# A nanobody against an Asgard GTP-binding protein

The nanobody covered a mixed surface on its target, a GTP-binding protein from the Asgard group: an N-terminal tail rich in lysine and proline, a partly hydrophobic set of β-strands, and the polar helices and loops beside them.

Target sequence: MSESTKPSKPKKIAKILIMGLDNSGKTSILLSLQKSVNQKKINLLTYYSLKPTPGLNIISIDKQDTRFNIWELGGQQQYRDEYLQDLEKYIQETSKFIYVIDVQDIDRYVEALQYFEDIFKHFNEQDRKKIQLSIFLHKFDPGLDEEPNFSYKTVSTRLTDKISSMIPSDVNYNIFKTTIYTIFEKKLLESVSDEFFTIL

Starting nanobody: QVQLVESGGGMVQPGGSLRLSCAASGFTFSVYWMSWVRRAPGKGPEWVSYIFNDVNVGIYADSVKGRFTISRDNAKNTLYLQMNSLKPEDTALYYCARLVYDGVLQIDYWGQGTQVTVSS

Predicted starting complex, target first:
């Protein structure tokens, strides 16, 4: 009877680290997920008015038996330099790492790939065993793959093959296409949520 | 033997402030993530806040953001929760908890709790 006044343990905590260049769309993904969980009404004007995230932004989303703490790291150069100097502090105790690439920003593919490589070099053997890795190819809007610059072959040559070459064959990861237009289709929003919150 | 001892609770009027303390012993305090958890009457446990060992960044439940501040003093092995602008819905038993990581973070030890009561 006296033990019944003590609480059961609260939900476990899973930290999700989301990184990428400025304007890669990290915040737009978070808004889509918040609509999925909080049932907020969000329209396209909200997405187009988003501003670059300064520094570190942390939000929490509860799903089932887990509280997800999502660390959105701002992508401007000054913040990227700060993170790389002391990256292990941001990687510690992470359950999932999401790297976001704006597929429409062709001019910055090399910069985006270099930043990913610089981050991934800091993942030690334990990190690779405990951290689920996902690459979000964002702004892959409906019909984009019908354009020559974004065909499967072109995207593979410029992005996905290069990402795969940076990651050892014994590390599991997913490359996942996303777009803000998920707010109009429940199945698409559910698939983004499933990929985002899948941990090891 | 791990010990976590909370103090600083009490009765306060709405809009008031309290500072909770948690004295930690029996382990290397500075290398663990620490947290505050609360349980209000008739409700399940709720994360209030937690803090990293090296980054000194506090994470907060939406219901307390802007009003509560978590901090730690590794030299004194003490965790703090500054609670401002208290509301009746903050009435709860507040626990200090240690977190361990194995892919996710979970509580492995917590204290007896300290009661906070906010009423006019």

All structures and binding effects were computed, and none was measured. Numbering is sequential along each chain and follows no antibody scheme. Each mutant was compared with the parent, the best design up to that point, and a swap was carried forward only where stated.

## CDR3 and the tip of CDR2

According to the prediction, L to F at position 105 made the binder about as good as before at holding the target. Both versions of this CDR3 residue lay against target I13 and E93 and made a backbone-to-backbone hydrogen bond with I13, so either hydrophobic side chain seemed to serve. Binder L99 gained contact with target I13, and binder W47 lost target R67. The leucine stayed.

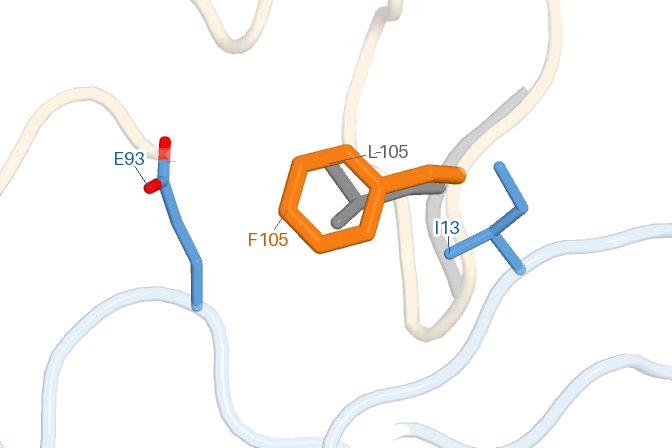
L to F at position 105, with the old side chain gray, the new one orange, and target I13 and E93 blue. Here and below, any dashes link polar atoms that lie close in one sampled model; a bond that most other predictions lack is treated as absent in the text.

Where G to N at position 103 was made, predicted affinity fell steeply. The glycine backbone in CDR3 had hydrogen-bonded to target S95, and the mutant could not be placed reliably. The loop may have had no room for a side chain here.

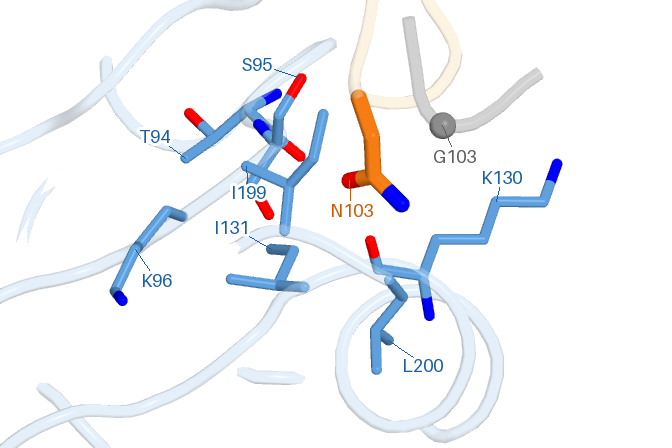
G to N at position 103, overlaid on the parent's pose near target S95, K130 and L200.

Modeled next was D to G at position 54, and it appeared to impair binding severely. The CDR2 aspartate had rested against target K89, and the mutant found no dependable binding position. Glycine may have loosened the loop in this parent, though the contacts did not establish a cause.

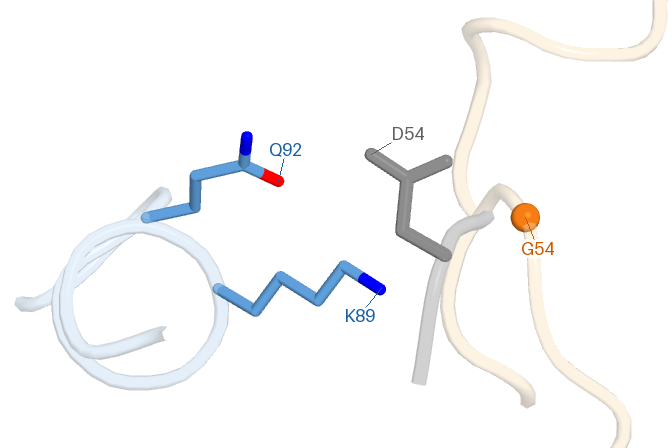
D to G at position 54, overlaid on the parent's pose beside target K89 and Q92.

The mutant with D to G at position 102 was predicted to be affinity-reducing. The CDR3 aspartate had formed a salt bridge with target K130, which glycine cannot do, and the binder's placement became uncertain.

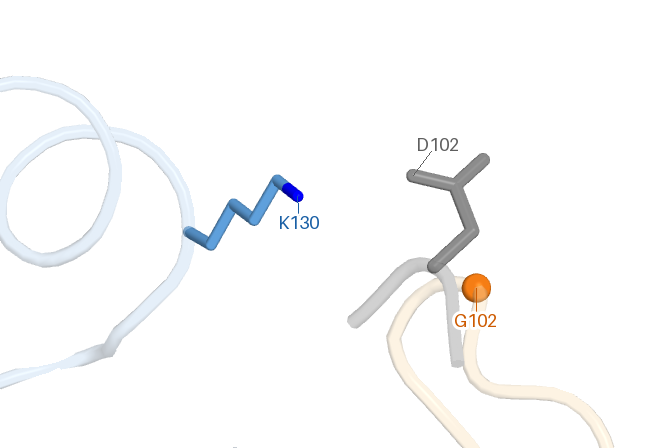
D to G at position 102, beside target K130.

Following Y to L at position 101, the modeled complex showed badly impaired binding. The CDR3 tyrosine had lain against target E93, T94 and K130 and hydrogen-bonded to the T94 backbone. Leucine has neither ring nor hydroxyl, which probably explained why no convincing arrangement emerged.

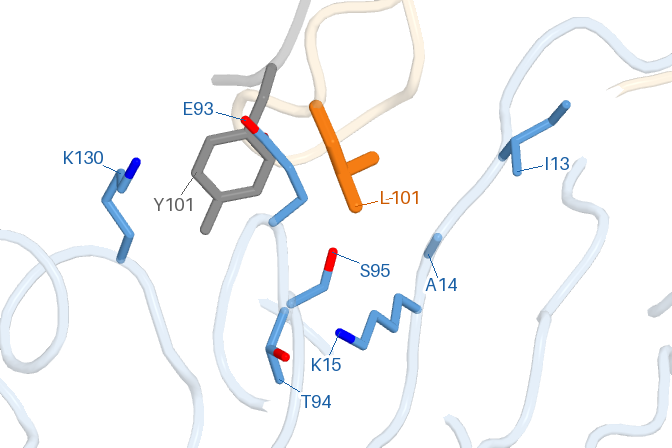
Y to L at position 101, with target E93, T94 and K130.

According to the prediction, V to A at position 55 made the binder far worse at holding the target. This CDR2 valine had only grazed target K89, yet the mutant had no well-defined position. So slight a contact did not explain the loss.

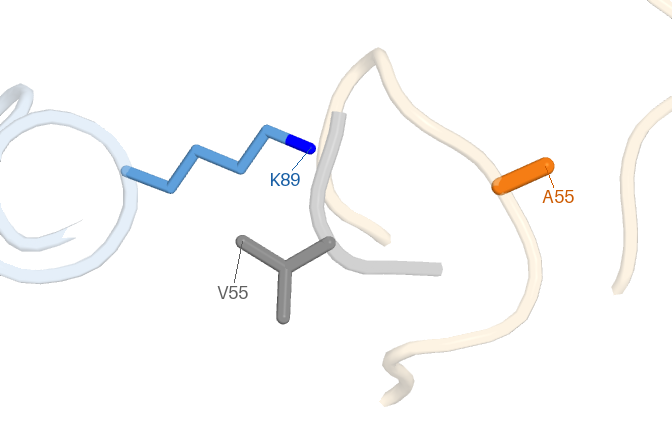
V to A at position 55, overlaid on the parent's pose beside target K89.

## CDR1 and the returning stretch of CDR3

Where W to A at position 33 was made, predicted affinity climbed, and the mutant became the parent. The CDR1 tryptophan had pressed against target K15 and E93, whereas alanine only brushed E93. Binder D54 gained a hydrogen bond to target Q92, although binder W47 lost its contact with target P10 and its bond to the K11 backbone. Removing the bulky ring may have let CDR2 settle closer.

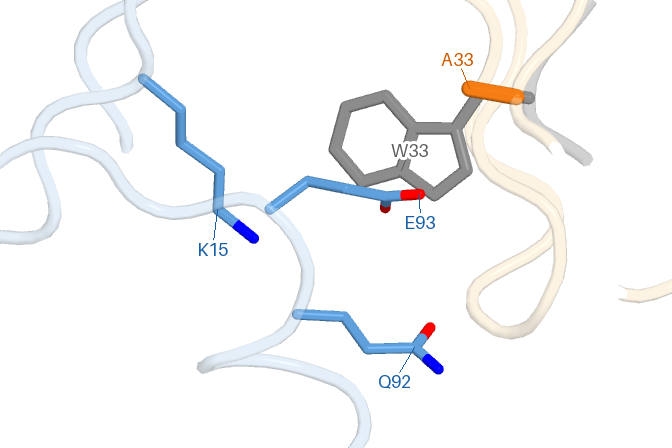
W to A at position 33, with target K15, Q92 and E93.

The swap modeled on this parent was G to D at position 103, and it appeared to weaken binding greatly. Glycine's backbone had bonded to target S95, but aspartate, like asparagine, left the complex unresolved. With both a neutral and a charged residue failing, crowding or backbone strain seemed likelier than charge.

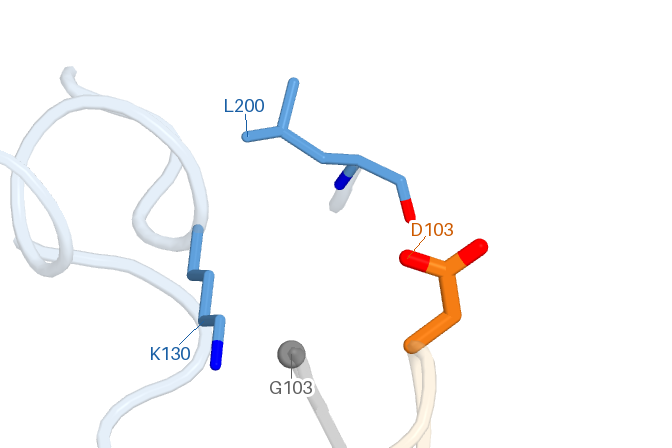
G to D at position 103, overlaid on the parent's pose near target K130 and L200.

The mutant with Q to E at position 106 was predicted to be affinity-enhancing and became the parent. Both CDR3 residues lay against target K12. No new salt bridge appeared, so the gain may have reflected a general attraction between the acid and the lysine-rich tail.

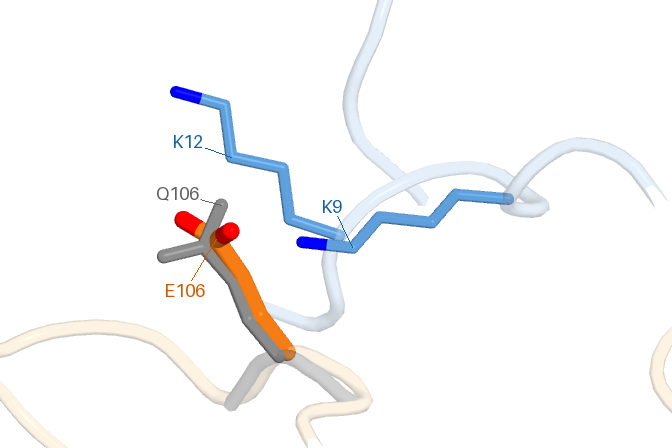
Q to E at position 106, with target K9 and K12.

Following L to E at position 105, the complex showed far weaker computed binding. Leucine had sat against target I13 and E93, its backbone bonded to I13, while the mutant could not be seated with any certainty. Unlike phenylalanine, glutamate would put a negative charge between a hydrocarbon and another acid, probably a poor match for both.

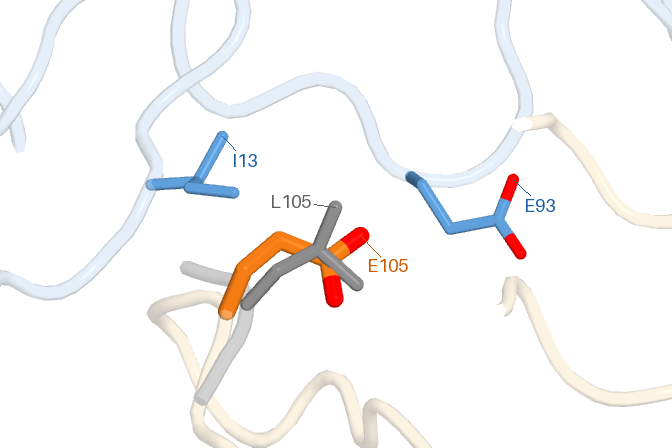
L to E at position 105, overlaid on the parent's pose beside target I13 and E93.

## The sheet face and the helix at target K130

According to the prediction, I to F at position 59 made the binder much worse at holding the target. The ring kept this CDR2 position's contact with target I58 and also reached N69, while binder V57 traded target W71 for I58. The extra bulk may have disturbed the neighboring fit.

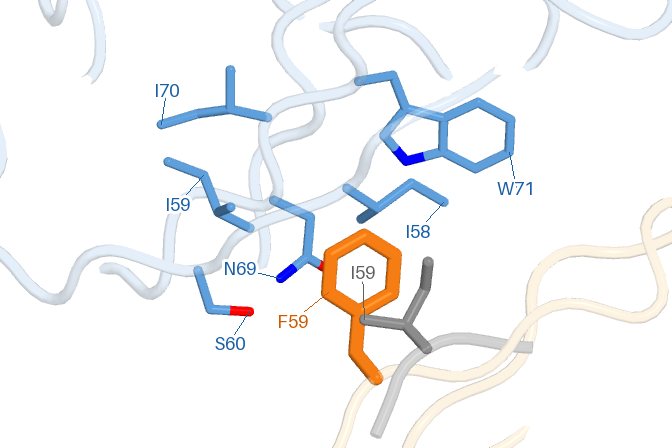
I to F at position 59, with target I58, N69 and W71.

Where D to G at position 102 was made again, now alongside binder A33 and E106, predicted affinity dropped sharply. The salt bridge to target K130 vanished, glycine made no lasting contact, and binder D54 lost its bond to target Q92. The charge pair seemed to matter in both parents.

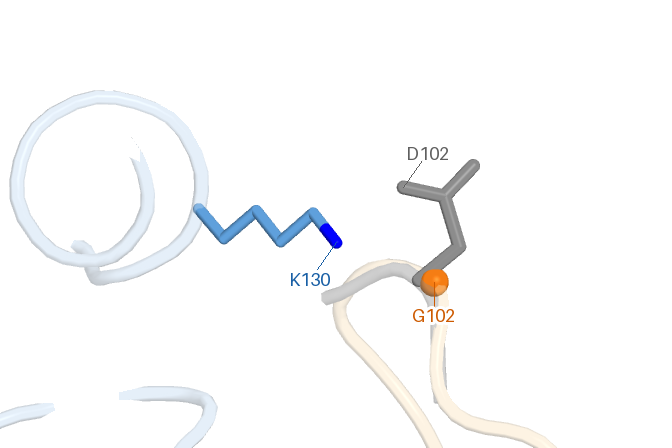
D to G at position 102, shown with target K130.

Modeled here was L to W at position 99, and it appeared to impair binding heavily. The CDR3 leucine had scarcely reached target I13. Tryptophan made fuller contact, and binder E106 gained a salt bridge with target K12. However, binder Y50 lost its hydrogen bond and packing with target N69, and binder F52 lost target E93. The cost to CDR2 apparently outweighed the gains.

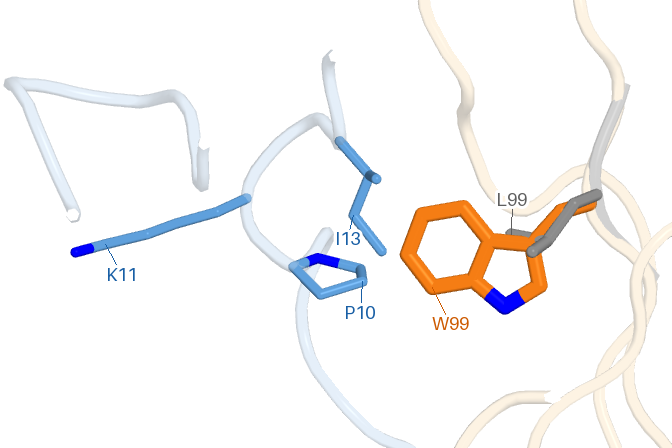
L to W at position 99, with target P10, K11 and I13.

The mutant with L to T at position 99 was predicted to be strongly affinity-reducing. It gave no trustworthy complex, which leucine's marginal contact with target I13 did not explain. Since larger and smaller residues both fared badly, leucine may have supported the binder's own loops.

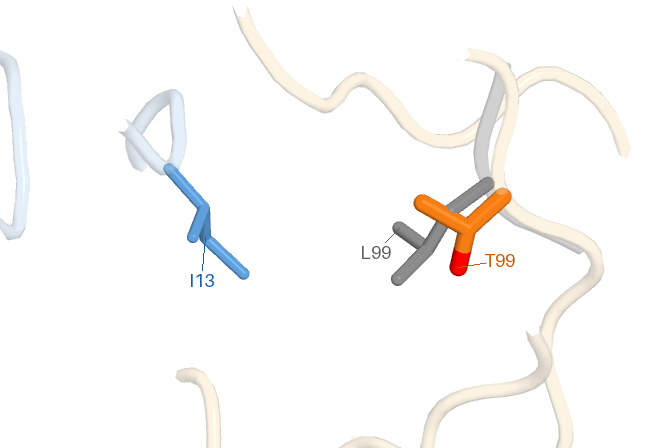
L to T at position 99, beside target I13.

Following Y to P at position 50, the modeled complex showed greatly impaired binding. This CDR2 tyrosine had leaned on target I13 and N69 and hydrogen-bonded to N69, whereas the mutant's placement was unclear. Proline removes the ring and hydroxyl, and it may also have distorted the binder's strand.

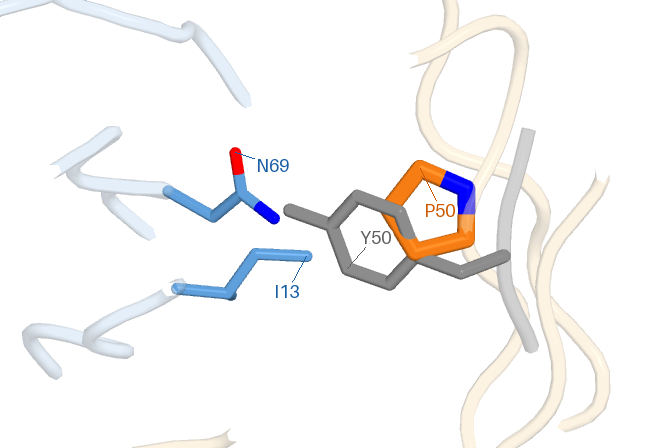
Y to P at position 50, with target I13 and N69.

## The target loop from Q92 to T94

According to the prediction, D to G at position 54, repeated in the current parent, made the binder far better at holding the target, and it was carried forward. Aspartate had touched target K89 and hydrogen-bonded to Q92. Glycine bonded to Q92 through its backbone, and binder N53 gained a backbone hydrogen bond to target E93.

The same swap had been very harmful before binder A33 and E106 were present. Perhaps a flexible CDR2 could approach the target only once the nearby W33 was gone, but no mutant separated the influence of those two swaps.

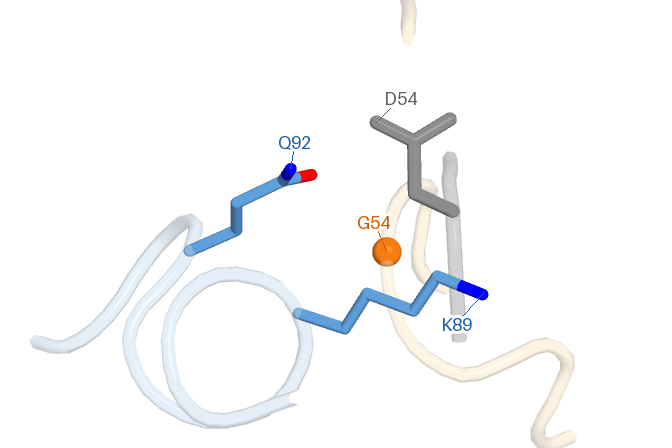
D to G at position 54, with target K89 and Q92.

Where Y to K at position 101 was made, predicted affinity plunged. Tyrosine had spanned target E93, T94 and K130 and bonded to the T94 backbone, and the mutant had no reliable binding mode. As with leucine, losing the ring and hydroxyl was the likely cause, perhaps compounded by repulsion from K130.

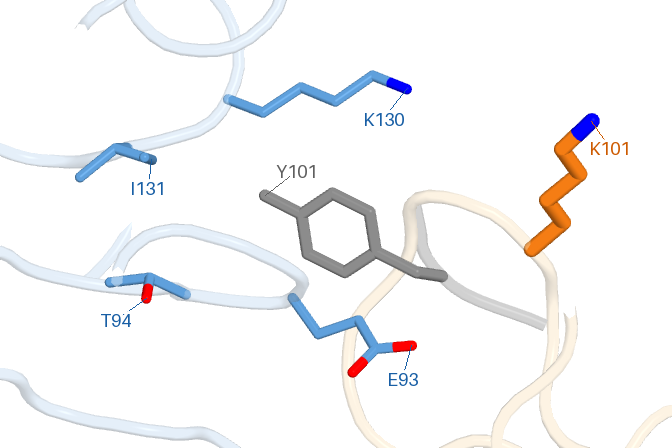
Y to K at position 101, overlaid on the parent's pose near target E93, T94 and K130.

## The whole interface

The best design combined W to A at position 33, D to G at position 54 and Q to E at position 106. It was predicted to bind far better than the start, with a confidently modeled interface.

Final nanobody: QVQLVESGGGMVQPGGSLRLSCAASGFTFSVYAMSWVRRAPGKGPEWVSYIFNGVNVGIYADSVKGRFTISRDNAKNTLYLQMNSLKPEDTALYYCARLVYDGVLEIDYWGQGTQVTVSS

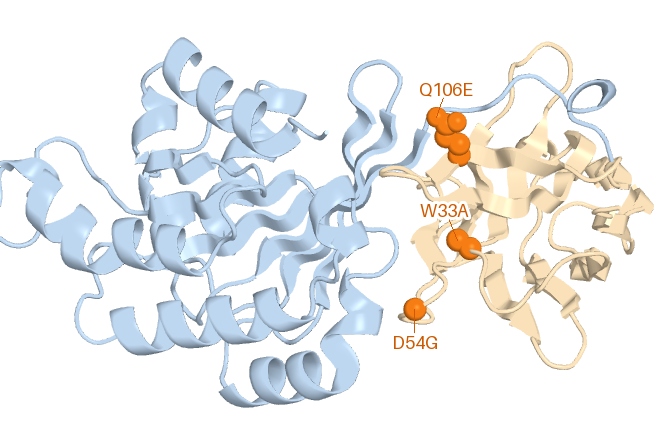
The final complex, with the target pale blue, the binder pale orange, and side chains that differ from the start as orange spheres.

In CDR3, the predictions favored tyrosine at 101 against target E93, T94 and K130, aspartate at 102 to pair with K130, and glycine at 103 beside target S95. They also favored a hydrophobic residue at 105, leucine or phenylalanine, against target I13, and glutamate at 106 near the lysine-rich tail. Binder framework residues, including P45, W47, Y95 and W110, covered that tail's prolines but were never varied.

Across CDR2, the predictions favored binder Y50 on target I13 and N69, binder I59 on target I58, and binder V55, which in the final model lay against target W71, K89 and Y90. Alanine beat tryptophan at 33 in CDR1, and glycine at 54 was favored only in the parent that already carried A33 and E106.

They disfavored adding a side chain at 103, an acid at 105, a ring at 59, proline at 50, alanine at 55, and either replacement for leucine at 99. Overall, the models preferred close backbone hydrogen bonding and acids near the target's lysines over added bulk that cost neighboring contacts.